How can a small protein hold a surface that mixes oily side chains with charged ones? The target, the bacterial transcriptional regulator SarZ, offers helices studded with aromatic, aliphatic and basic residues, beside a loop bearing acidic ones. A binder must cover the nonpolar patches without stranding the polar groups. All structures and binding effects here are computed predictions, not laboratory measurements.

Target sequence: MIHFPSKFEDAHQSIGYLFIKVYHLWHRDMKQALKKLDLTHPQFVILTSLGYLSQYNQEVTQVMIAKHSDVDVMTVSTILKNLQKGNLISRTASLTDTRSKVVSLTLQGKRLLDEAVPIVESIDESFFSTLKEQQEDLRLLLLRIALKEGNA

Starting binder: MRRRREELDEEIERDLREFQEEGDELMRRARENGALASIEAFLNGAPIDPDDDNSMLIIEFAEFADVVAAYMAYVLMWRAKR

Structure prediction before any mutation:
């Protein structure tokens, strides 16, 4: 057997392993809850991004959604096509640039997002509840790491 | 010490069973929707075609595969230490 050169004795000593494990458990719970609404997690992310941007913009484009969600624009396009097939969004030509597509929630999309957001927030509350009072500590630590963006 | 290793091993085996179950479900859906060729193409580097009726299934598969690959990298490292 080849000795692996890690300085850690087992996986629980590795923050990287723990991060992936926690993400997996959280993501599993999230997917299970969203499946009851016939939504995938990527669809929820795009719908949420559209809903947020629509509060502050008269026109929301695919590029804006990609930038806000940090999802590749081609993947966003794919998800939007599927959401449109499900009548959750509509796409129309921009009045100022006919090559741009303006994305809007339909009434059905608004209703679904209104139902999905509280469920997702409840999953977050339940998932992190095992930390009790330390949830705020974790939030601050995660925020510190998240604000350490790709500076070079 | 021996008890902690046994608990970690059981944790990993439970996780692997859950991944296997999720993968089996995705593959069952892929067969039902005729998506196996599309998934194979994606695994070989083809971009996801937005006009493919199976494109959301491929996105779900990609999401699953990323998590499994990251998890397995750590598991394989720890098992190699023996």
């Amino acid at each position: 057997m080849i000795h692996f050169p890690s300085k850690f004795e087992d996986a629980h000593q590795s923050i990287g392993y723990l991060f992936i494990k926690v993400y997996h458990l959280w993501h599993r719970d999230m997917k299970q809850a969203l499946k009851k609404l016939d939504l995938t997690h990527p669809q929820f992310v795009i719908l949420t991004s559209l809903g947020y941007l629509s509060q502050y913009n008269q026109e929301v484009t695919q590029v804006m959604i990609a930038k806000h969600s940090d999802v590749d624009v081609m993947t966003v396009s794919t998800i939007l096509k599927n959401l449109q097939k499900g009548n959750l969004i509509s796409r129309t030509a921009s009045l100022t640039d006919t090559r741009s597509k303006v994305v809007s929630l339909t009434l059905q999309g608004k209703r679904l997002l209104d139902e999905a957001v509280p469920i997702v927030e409840s999953i977050d509350e339940s998932f992190f509840s095992t930390l009790k009072e330390q949830q705020e500590d974790l939030r601050l630590l995660l925020l510190r790491i998240a604000l350490k963006e790709g500076n070079a | 010490m021996r008890r902690r290793r046994e608990e970690l091993d059981e944790e990993i085996e439970r996780d692997l069973r859950e991944f296997q179950e999720e993968g089996d479900e995705l593959m069952r859906r892929a067969r039902e929707n005729g998506a196996l060729a599309s998934i194979e193409a994606f695994l070989n580097g083809a971009p996801i075609d937005p006009d493919d009726d199976n494109s959301m299934l491929i996105i779900e598969f990609a999401e699953f595969a990323d998590v499994v690959a990251a998890y397995m990298a750590y598991v394989l490292m720890w098992r190699a230490k023996r």

Swaps always refer to the binder, and target residues are marked as such.

## Candidate 1

Problem: Would I59R+E63D tighten or loosen the predicted grip on the target?

Solution: Loosen it greatly. In helix 3, I59 rests on target P42, T78 and I79, while E63 hydrogen-bonds to target H27. The variant cannot be placed reliably, so its contacts are unknown. A charge on that largely nonpolar patch, or a shorter acid, could be responsible.

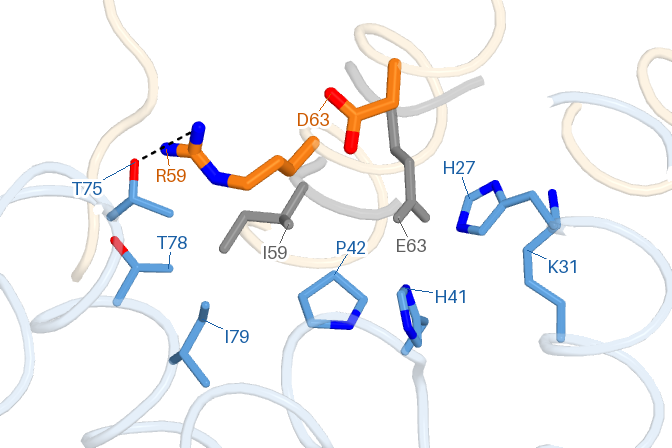
I59R+E63D near target H27, P42, T78 and I79, with old side chains gray, new ones orange and target residues blue. Here and below, any dashes link polar atoms that lie close in one sampled model; the text follows the consensus of the predictions, so the two can differ.

## Candidate 2

Problem: Will the target be bound less tightly in the model after I48L+S55G?

Solution: No, more tightly. Loop residue I48 only grazes target T78, whereas leucine lies against both target T75 and T78, suggesting a better fit for its shape. Position 55 remains marginal. Both swaps are kept.

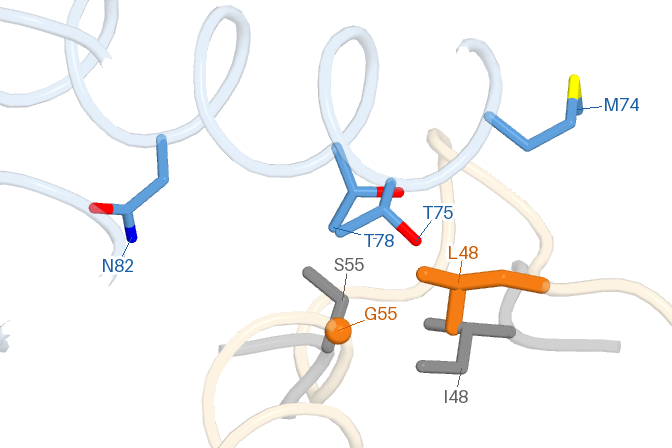
I48L+S55G beside target T75 and T78.

## Candidate 3

Problem: Would the E11A+I12L variant be preferred over the best design so far?

Solution: No, it is predicted to bind worse. In helix 1, E11 hydrogen-bonds to target H12 and Y17 and forms a salt bridge with target K21. Alanine can do none of this, which probably matters more than position 12 losing its faint touch on target Y17.

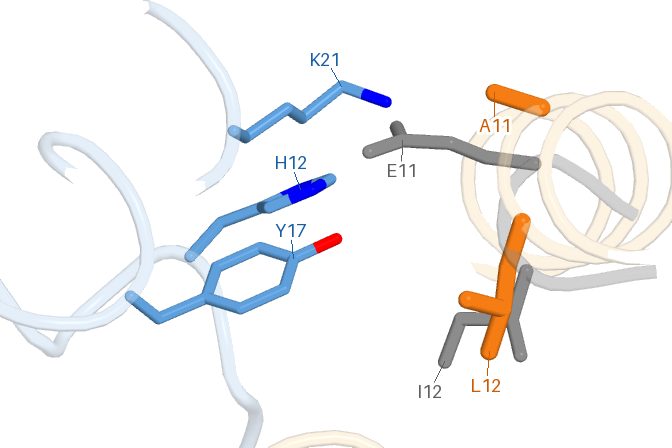
E11A+I12L with target H12, Y17 and K21.

## Candidate 4

Problem: Would R5N+D15E strengthen or weaken predicted binding?

Solution: Weaken it. Helix 1 loses two salt bridges, from R5 to target E9 and from D15 to target K21. Glutamate keeps the charge at position 15 but merely brushes target L25, so length seems to matter too.

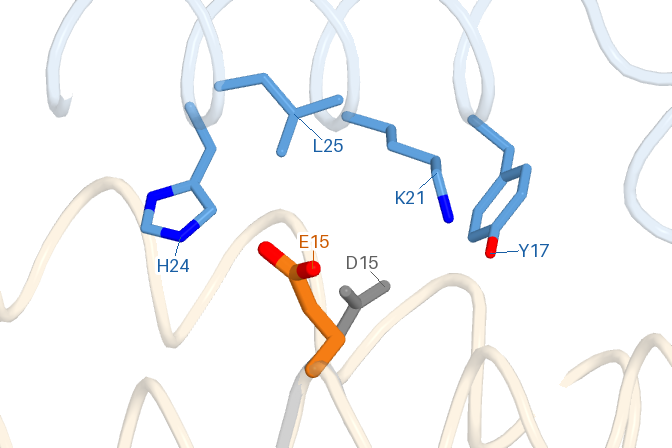
D15E near target K21 and L25.

## Candidate 5

Problem: Is the target expected to be held less tightly after D15P+P50I?

Solution: Yes, far less tightly. Proline at 15 meets target H24, gives up the salt bridge to target K21 and may distort helix 1. In the loop, I50 keeps target S77 and gains a backbone hydrogen bond to target K81, but leaves target M74.

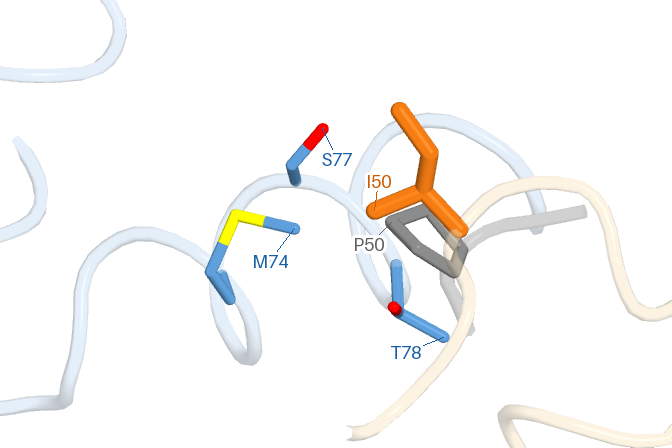
P50I beside target M74, S77 and T78.

## Candidate 6

Problem: Would M56A+V67I engage the target better than the best design so far?

Solution: No, its predicted binding is much worse. M56 in helix 3 spans target T40, Q43, I79 and N82, but alanine reaches only the last. I67 extends from target Y23 to target H24 and H27, which apparently cannot make up for the missing methionine.

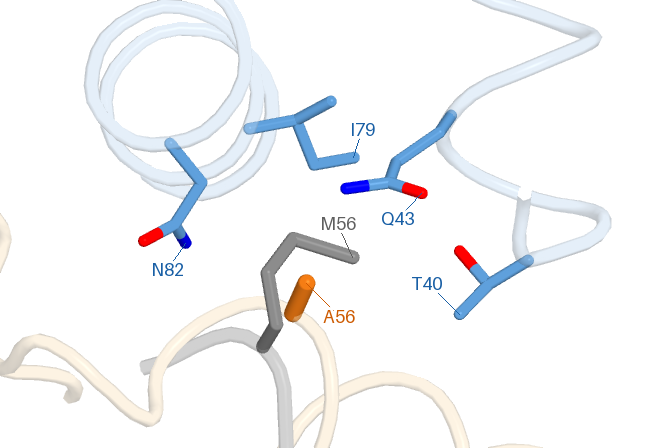
M56A with target T40, Q43, I79 and N82.

## Candidate 7

Problem: Would F19L+Y71F tighten or loosen the modelled grip?

Solution: Loosen it. Leucine at 19 in helix 1 still meets target H24. Removing the hydroxyl from Y71 in helix 3 ends its hydrogen bond to target Y17, and the ring also loses target I20, making this the likelier cause.

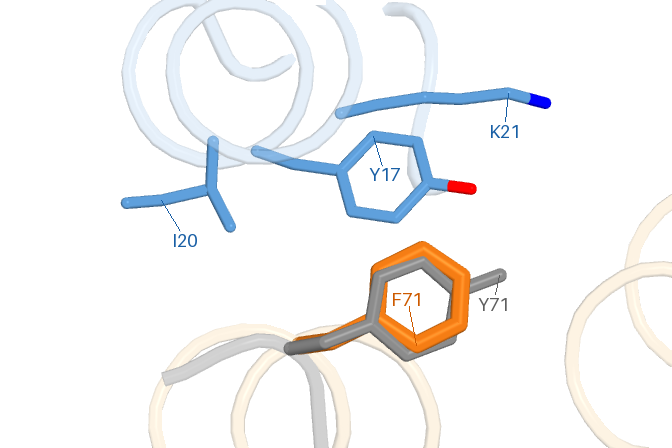
Y71F near target Y17 and I20.

## Candidate 8

Problem: Will predicted binding be weaker after Y71W+W78V?

Solution: Yes, weaker. Tryptophan at 71 makes no hydrogen bond and only skims target Y17 and I20, so more bulk does not ensure more contact. Near the end of helix 3, W78 covers target D10 and A11, while valine retains only target A11.

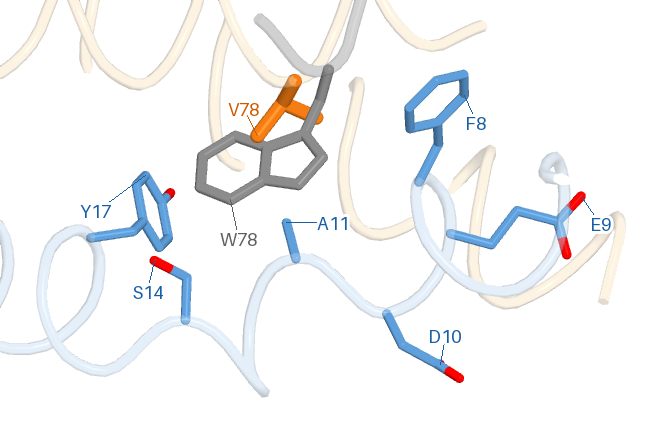
W78V beside target D10 and A11.

## Candidate 9

Problem: Would the predictions prefer F19T+D51Q to the best design so far?

Solution: No, the variant is expected to bind far worse. Threonine trades the F19 ring's contact with target H24 for a hydrogen bond. In the loop, neutral glutamine loses the D51 salt bridge to target K81. Either change could be costly.

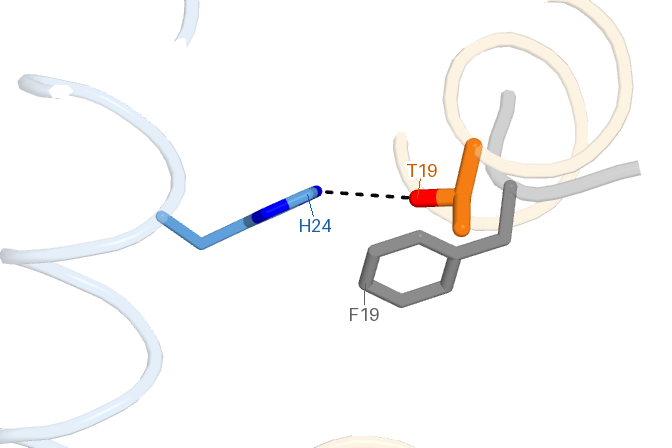
F19T with target H24.

## Candidate 10

Problem: Would F19Y+A70S firm up or relax the predicted hold?

Solution: Relax it. Position 19 still lies against target H24, and position 70 in helix 3 against target I20, though D15 loses its packing against target K21. The contacts explain little, but burying hydroxyls without partners may carry a cost.

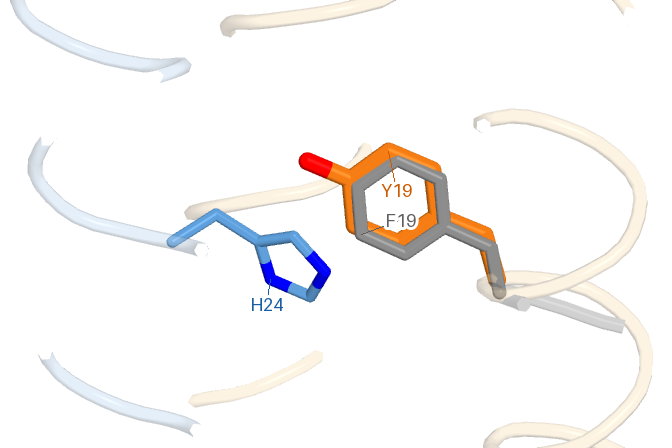
F19Y with target H24.

## Candidate 11

Problem: Will the target be bound less tightly in the model after E18Q+K81A?

Solution: No, about equally tightly. In helix 1, position 18 exchanges a salt bridge with target R28 for a hydrogen bond. At the tip of helix 3, binder K81 gives up hydrogen bonds to the backbone of target S6 and F8 and a salt bridge to target E9. These links may contribute little, and the swaps are not kept.

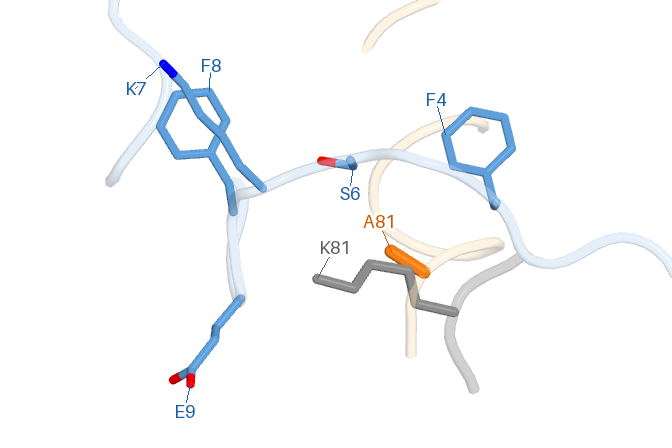
K81A near target S6, F8 and E9.

## Candidate 12

Problem: Would V67L+W78F be preferred over the best design so far?

Solution: Yes, it is predicted to bind better. Leucine reaches target H24 as well as Y23. Phenylalanine, though smaller than tryptophan, adds target F8 and S14 to target D10 and A11. Both nonpolar side chains seem to fit better, and they are carried forward together.

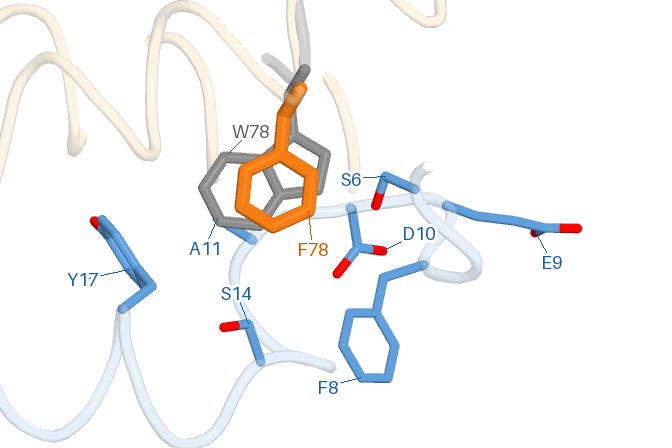
W78F among target F8, D10, A11 and S14.

## Candidate 13

Problem: Would Y71E+F78H tighten or loosen the computed grip?

Solution: Loosen it sharply. Neither new side chain keeps a steady contact. Glutamate abandons target Y17 and I20, and histidine leaves the target loop around F8. These sites seem to need more nonpolar surface than either offers.

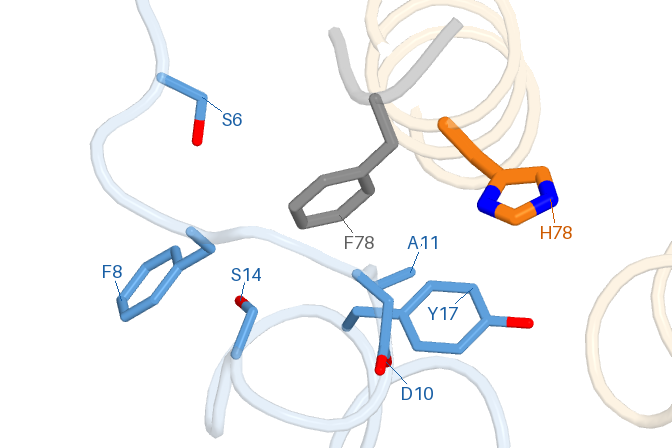
F78H near target F8, D10, A11 and S14.

## Candidate 14

Problem: Is the target predicted to be bound less tightly after P50D+Y71M?

Solution: Yes, less tightly, despite added contacts. D50 keeps target M74 and S77, reaches target T78, and hydrogen-bonds to target S77 and K81. M71 touches target Y17, I20 and K21 but lacks the tyrosine's hydrogen bond. That loss, or the loss of proline's rigidity, may outweigh the gains.

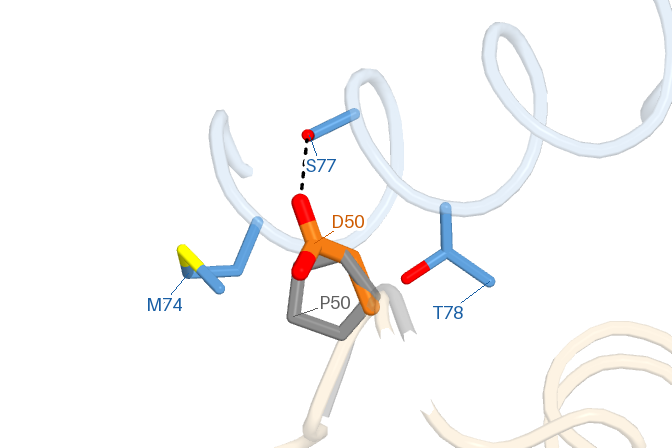
P50D beside target M74, S77 and T78.

## Candidate 15

Problem: Would M1S+L8V engage the target better than the best design so far?

Solution: Yes, its predicted binding is better. Position 1 has no steady contact either way. In helix 1, L8 touches target D10, A11 and H12, while valine touches only the histidine. The contacts do not account for this gain. Both swaps stay.

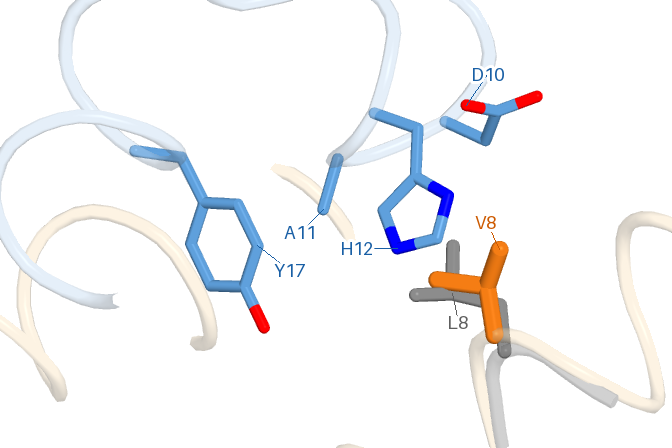
L8V with target D10, A11 and H12.

## Candidate 16

Problem: Would R5W+E11M strengthen or weaken the predicted grip?

Solution: Weaken it. Tryptophan at 5 gains contact with target E9 and D10. Methionine at 11 lies against target Y17 and K21 but, like alanine earlier, forfeits the hydrogen bonds and salt bridge. Nonpolar contact seems a poor substitute here.

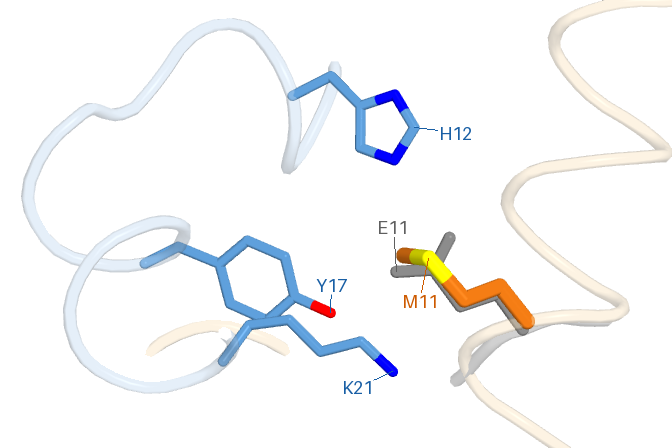
E11M with target H12, Y17 and K21.

## What this target wants

The best design overall is candidate 15, carrying M1S+L8V+I48L+S55G+V67L+W78F. It is predicted to bind far better than the start, with a confidently modelled interface.

Final binder: SRRRREEVDEEIERDLREFQEEGDELMRRARENGALASIEAFLNGAPLDPDDDNGMLIIEFAEFADLVAAYMAYVLMFRAKR

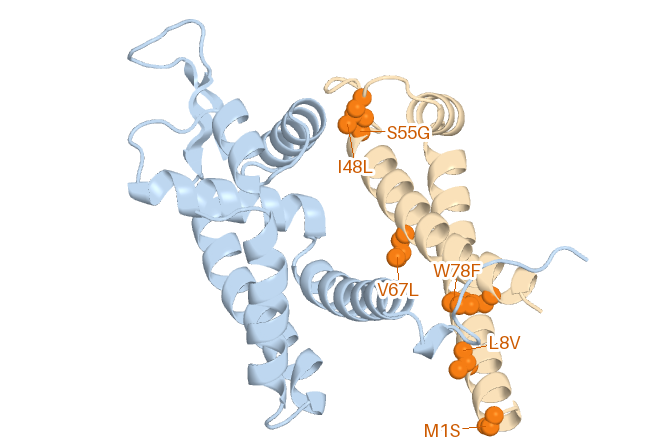
The final complex, with the target pale blue, the binder pale orange and side chains that differ from the start as orange spheres.

Because the swaps come in pairs, each position's role is an inference. The predictions favor a mostly nonpolar face on binder helix 3: M56 and I59 around target I79, L67 on target Y23 and H24, A70 on target I20, and F78 on target D10 and A11. Position 71 appears to need tyrosine, which both packs and hydrogen-bonds to target Y17. In the binder's loop, L48 and P50 cover the target helix from M74 to T78. In helix 1, V8 meets target H12 and F19 meets target H24.

The predictions also favor acids facing the target's lysines, especially binder E11 and D15 at target K21, and perhaps binder D51 at target K81. Binder E18 and K81 look more tolerant. Avoid removing the lysine-facing charges, placing proline within helix 1, shrinking M56, or putting polar side chains where the binder now presents nonpolar ones.